# A minibinder interface on a bS18 alanine N-acetyltransferase

The target was the [ribosomal protein bS18]-alanine N-acetyltransferase from Synechococcales, or possibly one domain of it: MVTGPAPLSLSDLAACLQLDQQALGGLWTESQWRTELQEASRPGVGLWQGEALVAMACGWLILDELHITVVAVDPQWRRLGLGQQVLAALLAEARGRAASRATLEVATGNGAARGLYARFGFRDAGIRRGYYRSGEDALIQWLDLRT

The starting design was a minibinder of 72 residues: DLEAEIERLENASADDPQEGTPDYQYLIRLADQNPEIELLSEEFRDGKVTVRLTYRGKPYELVFPFAPVNQQ

Predicted complex (target, then binder):
Amino acid sequence: MVTGPAPLSLSDLAACLQLDQQALGGLWTESQWRTELQEASRPGVGLWQGEALVAMACGWLILDELHITVVAVDPQWRRLGLGQQVLAALLAEARGRAASRATLEVATGNGAARGLYARFGFRDAGIRRGYYRSGEDALIQWLDLRT
Amino acid sequence: DLEAEIERLENASADDPQEGTPDYQYLIRLADQNPEIELLSEEFRDGKVTVRLTYRGKPYELVFPFAPVNQQ
Repeated sequence: MVTGPAPLSLSDLAACLQLDQQALGGLWTESQWRTELQEASRPGVGLWQGEALVAMACGWLILDELHITVVAVDPQWRRLGLGQQVLAALLAEARGRAASRATLEVATGNGAARGLYARFGFRDAGIRRGYYRSGEDALIQWLDLRT
Repeated sequence: DLEAEIERLENASADDPQEGTPDYQYLIRLADQNPEIELLSEEFRDGKVTVRLTYRGKPYELVFPFAPVNQQ
């Protein structure tokens, strides 16, 4: 039985590191995850199967905007709607804290992520050229949270 | 007030992308909310982002340690 979504906290550090490694190949170090999980302006939510974190979404609240930094699903738990569930919960948290907009970057070739974001109504807002270490461009998308 | 925030960001001495990347995003959101800030360019290179802008005719160049976030 998958449980949550529930807020992530510092007690979830090991679980976040594990899911980060499994789903993203290690986006952040332990020290960086500790910072993320301690900062009130950096909300995160997770979905659990027992004591295993199987999906998470994280972002930064900056002024009136949620900048989404992570949407990760355990590869063995994909295509079960968990990415949609954690993203919905993160957006609800941002709305509850009076954010007016959510924004993100996504690689143009990431069809799965772009499909997920389109279902929430994210719209193209520009391109950041050379954004990724590979030199690839990022598509900028945003969602109006006030509607 | 906006000039003080821009100068604070210009003078920040962070070496860690975990601090620099959010500071960059903060500057971008400030510029989006304030038409008197004109973004001229953003360049991502060598673990940094360089932002060039003007505010009330005064030019700024701000450099942030930067790492892209991976959302997938």

The site spanned helices, strands and loops of the target. The binder's helix 2 ran from target Gln32 and Glu36, across Trp60, Ile62 and Leu63, to the acidic pair Asp64 and Glu65. Its strand 1 and C-terminal loop faced the target segment from Arg128 to Arg133.

All structures and binding effects described here were inferred by computation, and none was observed experimentally. Each step applied one or two mutations to the template, the best design up to that point.

## The start of helix 2

Step 1 changed binder tyrosine 24 to phenylalanine. The tyrosine had rested against target Arg128 and formed a hydrogen bond with it. In predicted binding the variant outperformed the starting design, and it became the template. Phe24 kept the contact with Arg128 without the hydrogen bond. The ring was probably the useful part, since a buried hydroxyl must give up water and may gain little in return.

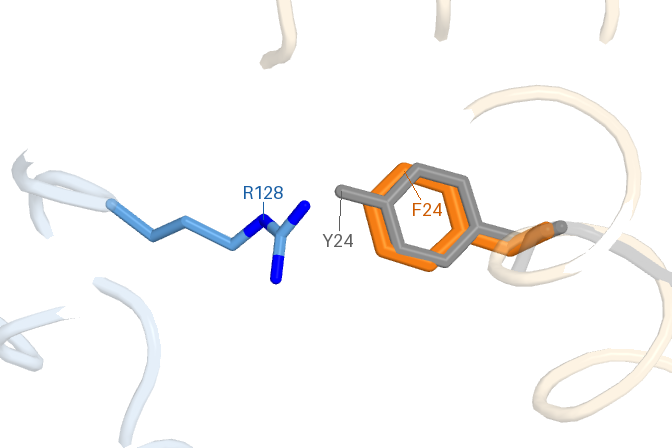
Binder tyrosine 24 to phenylalanine beside target Arg128, with the old side chain in gray, the new one in orange and the target in blue. Each close-up shows one of several predicted models, with close polar atoms joined by dashes; the description keeps to bonds found in a majority of the models.

Step 2 changed binder proline 22, which had touched target Trp60, to phenylalanine. The mutation appeared to leave predicted affinity higher and was carried forward. Phe22 reached target Arg42 and Ile62 as well as Trp60. The larger ring probably covered more of this mostly nonpolar patch than proline could.

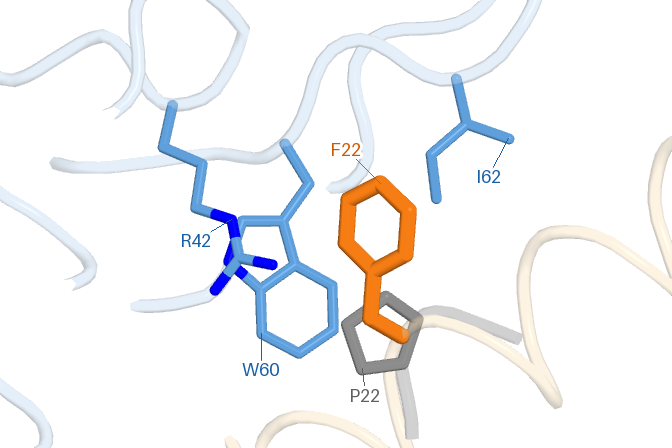
Binder proline 22 to phenylalanine, with target Arg42, Trp60 and Ile62.

Step 3 changed binder glutamine 18 to leucine. The glutamine had lain against target Gln32 and Glu36, with hydrogen bonds to the backbone of the first and the side chain of the second. With leucine, the target was expected to be held about equally tightly, so the template stayed. Leu18 lost both bonds but added contacts with target Trp28 and Trp60. Nonpolar packing may have offset the polar losses.

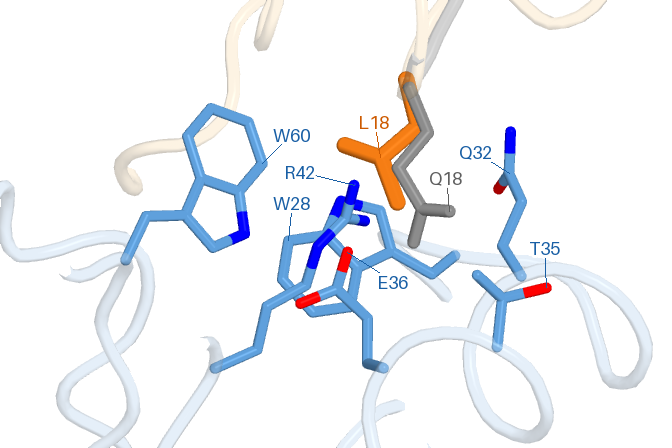
Binder glutamine 18 to leucine, with target Trp28, Gln32, Glu36 and Trp60 among the residues drawn.

## Strand 1, the loops and the adjoining helix

Step 4 changed proline 68 to isoleucine in the binder's C-terminal loop, where the proline had sat against target Tyr131 and Tyr132. The variant's computed binding paralleled that of the template, and it was not kept. Ile68 touched the same two rings, suggesting that either nonpolar side chain could serve there.

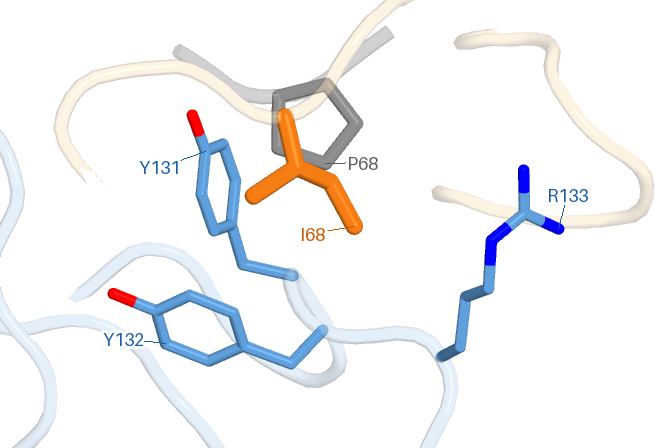
Binder proline 68 to isoleucine, with target Tyr131, Tyr132 and Arg133.

Step 5 changed glutamate 42 to arginine in the binder's strand 1. The glutamate had formed a salt bridge with target Arg128. Predicted affinity came out far lower, and the mutation was discarded. The variant could not be placed reliably on the target, so its contacts were unknown. Replacing an attractive charge pair with two positive charges was a plausible cause.

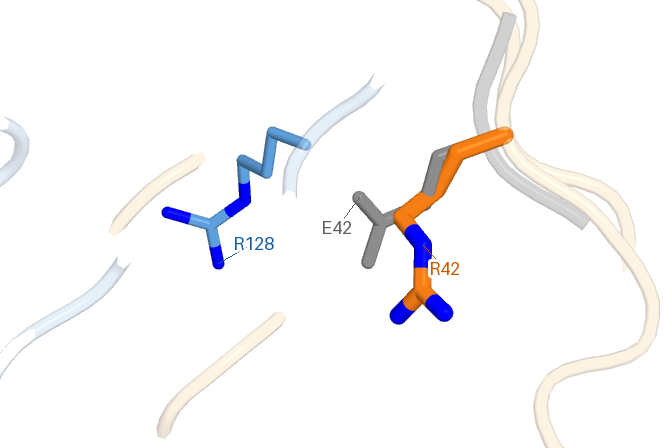
Binder glutamate 42 to arginine near target Arg128, with the variant overlaid on the template's pose.

Step 6 changed binder aspartate 16 to methionine and glutamate 19 to aspartate. Asp16 had hydrogen-bonded to target Gln32, and Glu19 had formed a salt bridge with target Arg42. Were the pair adopted, the target was predicted to be held far more weakly, so the template stood. Asp19 kept the salt bridge, but Met16 made no lasting contact, and binder Gln18 lost its hydrogen bonds to target Gln32 and Glu36. This polar edge may have loosened as a whole, though the effect could not be assigned to either mutation.

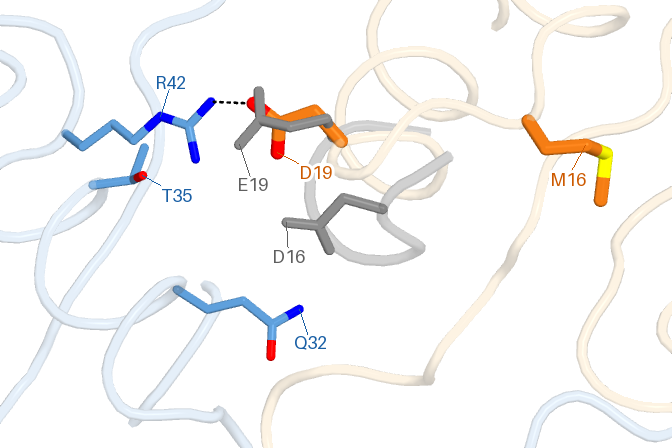
Binder aspartate 16 to methionine and glutamate 19 to aspartate, with target Gln32, Thr35 and Arg42.

Step 7 changed binder glutamate 42, the salt-bridge partner of target Arg128, to alanine. The variant's modelled binding fell far short of the template's, and it was dropped. Again no dependable pose emerged. Because alanine is small and neutral, repulsion alone could not account for the results at this position, and loss of the carboxylate was the likelier common cause.

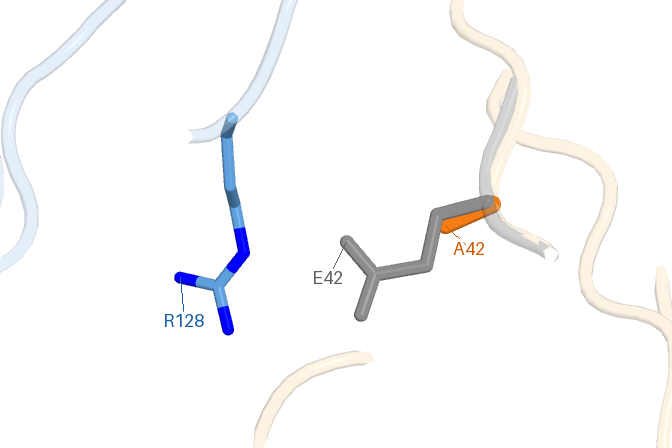
Binder glutamate 42 to alanine near target Arg128, with the variant overlaid on the template's pose.

Step 8 changed binder threonine 21 to methionine and phenylalanine 66 to histidine. Thr21 had touched target Trp60, and Phe66 had leaned on target Tyr131. The pair seemed to leave computed affinity where it was and was not retained. Met21 reached both Trp60 and Tyr131, while His66 kept the contact with Tyr131 and added a hydrogen bond to its backbone. Binder Asn70, however, lost its bonds to the backbone of target Thr69 and Glu105, so gains and losses may have cancelled.

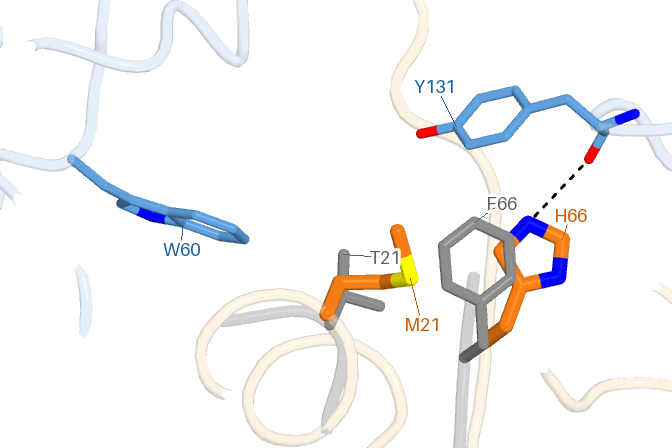
Binder threonine 21 to methionine and phenylalanine 66 to histidine, with target Trp60 and Tyr131.

Step 9 changed binder glutamate 42, still paired with target Arg128 in the template, to leucine. The prediction was a far weaker hold on the target, and the glutamate stayed. The position of the bound variant was uncertain. Leucine is close to glutamate in size, so bulk without negative charge appeared insufficient.

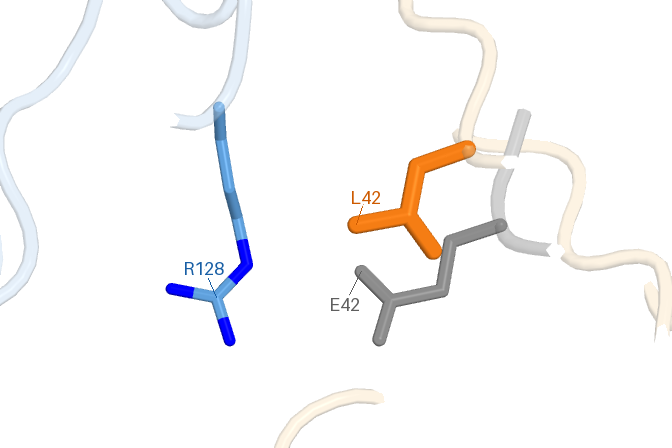
Binder glutamate 42 to leucine, with target Arg128.

Step 10 changed binder valine 69 to threonine. The valine had contacted target Thr69 and formed a backbone hydrogen bond with target Tyr131. The variant's predicted binding roughly matched the template's, and it was set aside. The new threonine preserved both interactions, although neighboring binder Asn70 changed partners. Threonine resembles valine in shape, and a backbone bond needs no particular side chain, which probably explained the tolerance.

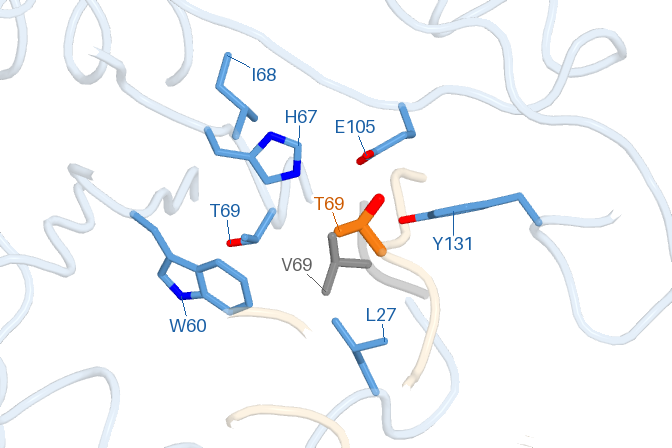
Binder valine 69 to threonine, with target Thr69, Tyr131 and nearby residues.

Step 11 changed binder arginine 29 to lysine and glutamate 42 to tyrosine. Arg29 had formed salt bridges with target Asp64 and Glu65 and touched Leu63, but it also lay against the like-charged Arg101. Glu42 had paired with target Arg128. Together the mutations appeared to leave predicted affinity far lower, and they were rejected. No trustworthy bound structure was obtained. Every other replacement of Glu42 had behaved similarly, so the tyrosine was the likelier cause, although this step could not separate the two.

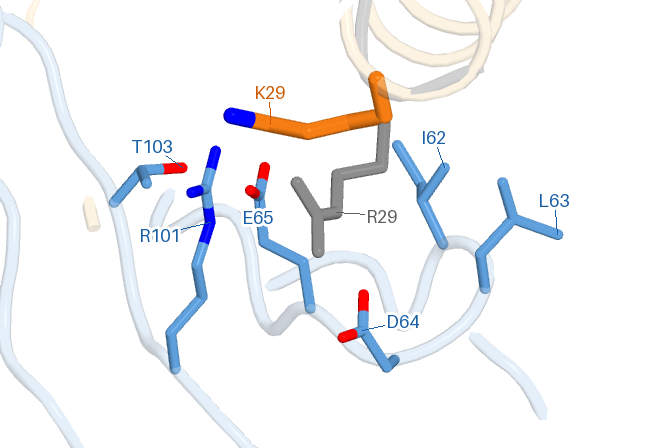
Binder arginine 29 to lysine near target Asp64, Glu65 and Arg101, with the variant overlaid on the template's pose.

## Both ends of helix 2 and the flanking loops

Step 12 changed binder arginine 29 to lysine and glutamine 33 to lysine. Arg29 had sat between the target's acidic pair and Arg101, and Gln33 had hydrogen-bonded to target Asp64. With both adopted, the target was expected to be held more tightly, and this variant became the template.

Lys29 formed a salt bridge with target Glu65, hydrogen-bonded to His67 and touched Ile62, and it no longer lay close to Arg101. Lys33 took over the salt bridge with target Asp64 and rested against Leu63. Giving each acid its own partner while easing a repulsion probably helped, but neither lysine was tested alone. The result also supported the view that losing Glu42 had caused the drop in step 11.

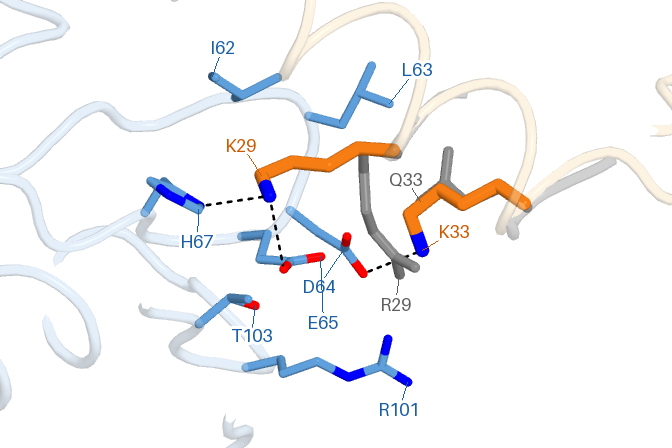
Binder arginine 29 and glutamine 33 to lysine, with target Asp64, Glu65, His67, Arg101 and their neighbors.

Step 13 changed binder aspartate 32 to arginine. The aspartate had formed a salt bridge with target Arg101 while lying near the like-charged Glu65. The variant's computed binding was on a par with the template's, and it was not kept. Arg32 bridged to target Asp64 and Glu65 but now sat next to Arg101. On this mixed-charge surface, either sign apparently brought both attraction and repulsion.

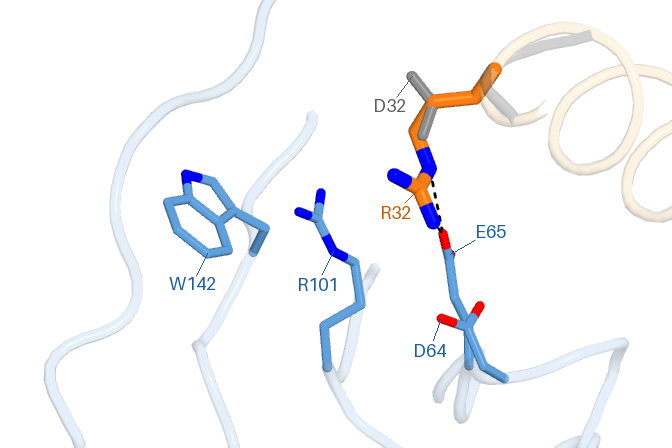
Binder aspartate 32 to arginine, with target Asp64, Glu65, Arg101 and Trp142.

Step 14 changed binder glutamine 18 to leucine on the newer template. Here the glutamine had touched target Trp28 as well as hydrogen-bonding to Gln32 and Glu36. The mutation seemed to leave predicted affinity about where it was, and the glutamine remained. Leu18 kept the same neighbors and added target Trp60, but lost the hydrogen bonds. As in step 3, the exchange of polar for nonpolar contact appeared even.

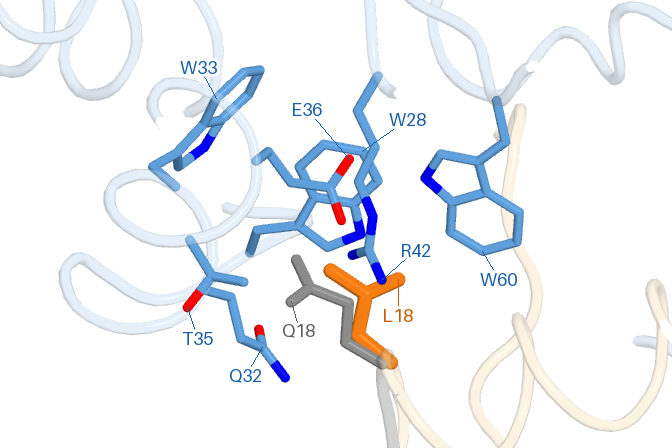
Binder glutamine 18 to leucine, with target Trp28, Gln32, Glu36, Trp60 and surrounding residues.

Step 15 changed binder aspartate 16 to glutamate and isoleucine 28 to arginine. Asp16 had touched and hydrogen-bonded to target Gln32, whereas Ile28 had only grazed target Arg128. With these mutations the target was predicted to be held more weakly, and they were not adopted. Glu16 made only marginal contact with Gln32, Arg28 brought a positive charge close to Arg128, and binder Asp32 lost its salt bridge with target Arg101. Any of these changes could have contributed.

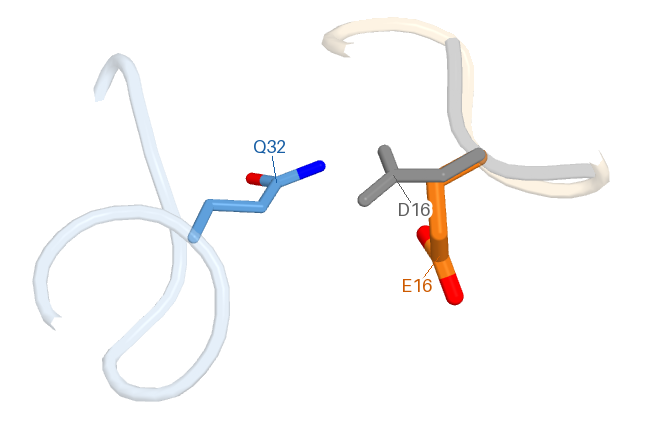
Binder aspartate 16 to glutamate, with target Gln32.

Step 16 changed binder aspartate 32 to arginine and alanine 67 to glutamine. Asp32 had paired with target Arg101, and Ala67 had just brushed target Arg133. The variant's modelled binding paralleled the template's, which was retained. Arg32 formed a salt bridge with target Glu65 and touched Trp142, but again lay near Arg101. Gln67 scarcely reached target Leu27 and Trp28. The charge trade probably balanced as in step 13, with little added by the glutamine.

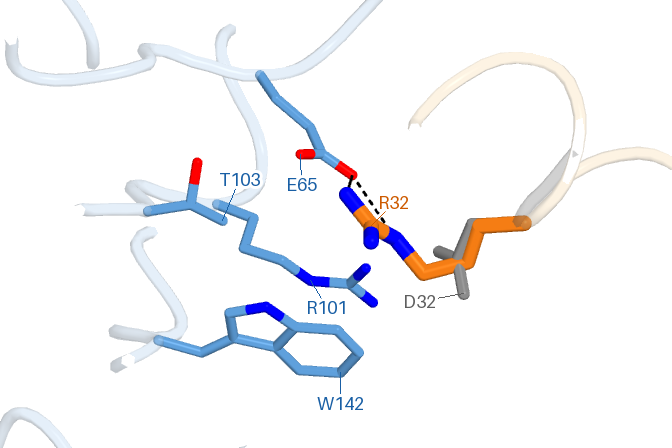
Binder aspartate 32 to arginine, with target Glu65, Arg101, Thr103 and Trp142.

## The assembled interface

The best design overall came from step 12 and had this sequence: DLEAEIERLENASADDPQEGTFDFQYLIKLADKNPEIELLSEEFRDGKVTVRLTYRGKPYELVFPFAPVNQQ

It carried four mutations: proline 22 to phenylalanine, tyrosine 24 to phenylalanine, arginine 29 to lysine and glutamine 33 to lysine. Its predicted binding was far better than that of the starting design, and its interface was modelled with confidence.

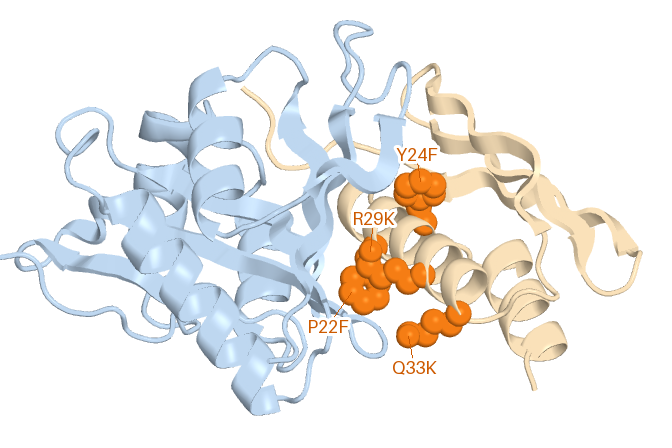
The whole final complex, with the target in pale blue, the binder in pale orange and the side chains that differ from the start as orange spheres.

## What the target wanted from a binder

Above all, the predictions favored keeping glutamate at binder position 42, opposite target Arg128. Every variant lacking it showed a large drop in predicted binding. They also favored phenylalanine at position 24, against the same arginine, and at position 22, over target Arg42, Trp60 and Ile62. Lysines at positions 29 and 33 were favored as a pair, facing target Glu65 and Asp64 respectively.

Binder Tyr26 covered target Ile62 and Leu63, and Phe44 lay against target Arg128, Gly130 and Tyr131, but neither was varied. Several other binder positions had latitude, accepting glutamine or leucine at 18, aspartate or arginine at 32, proline or isoleucine at 68, and valine or threonine at 69. Added contacts did not by themselves improve predicted binding.

The clearest thing to avoid was a neutral or positive residue at binder position 42. More tentatively, because the evidence came from paired mutations, the predictions favored leaving binder Asp16 and Glu19 in place against target Gln32 and Arg42, and keeping new positive charge away from target Arg128.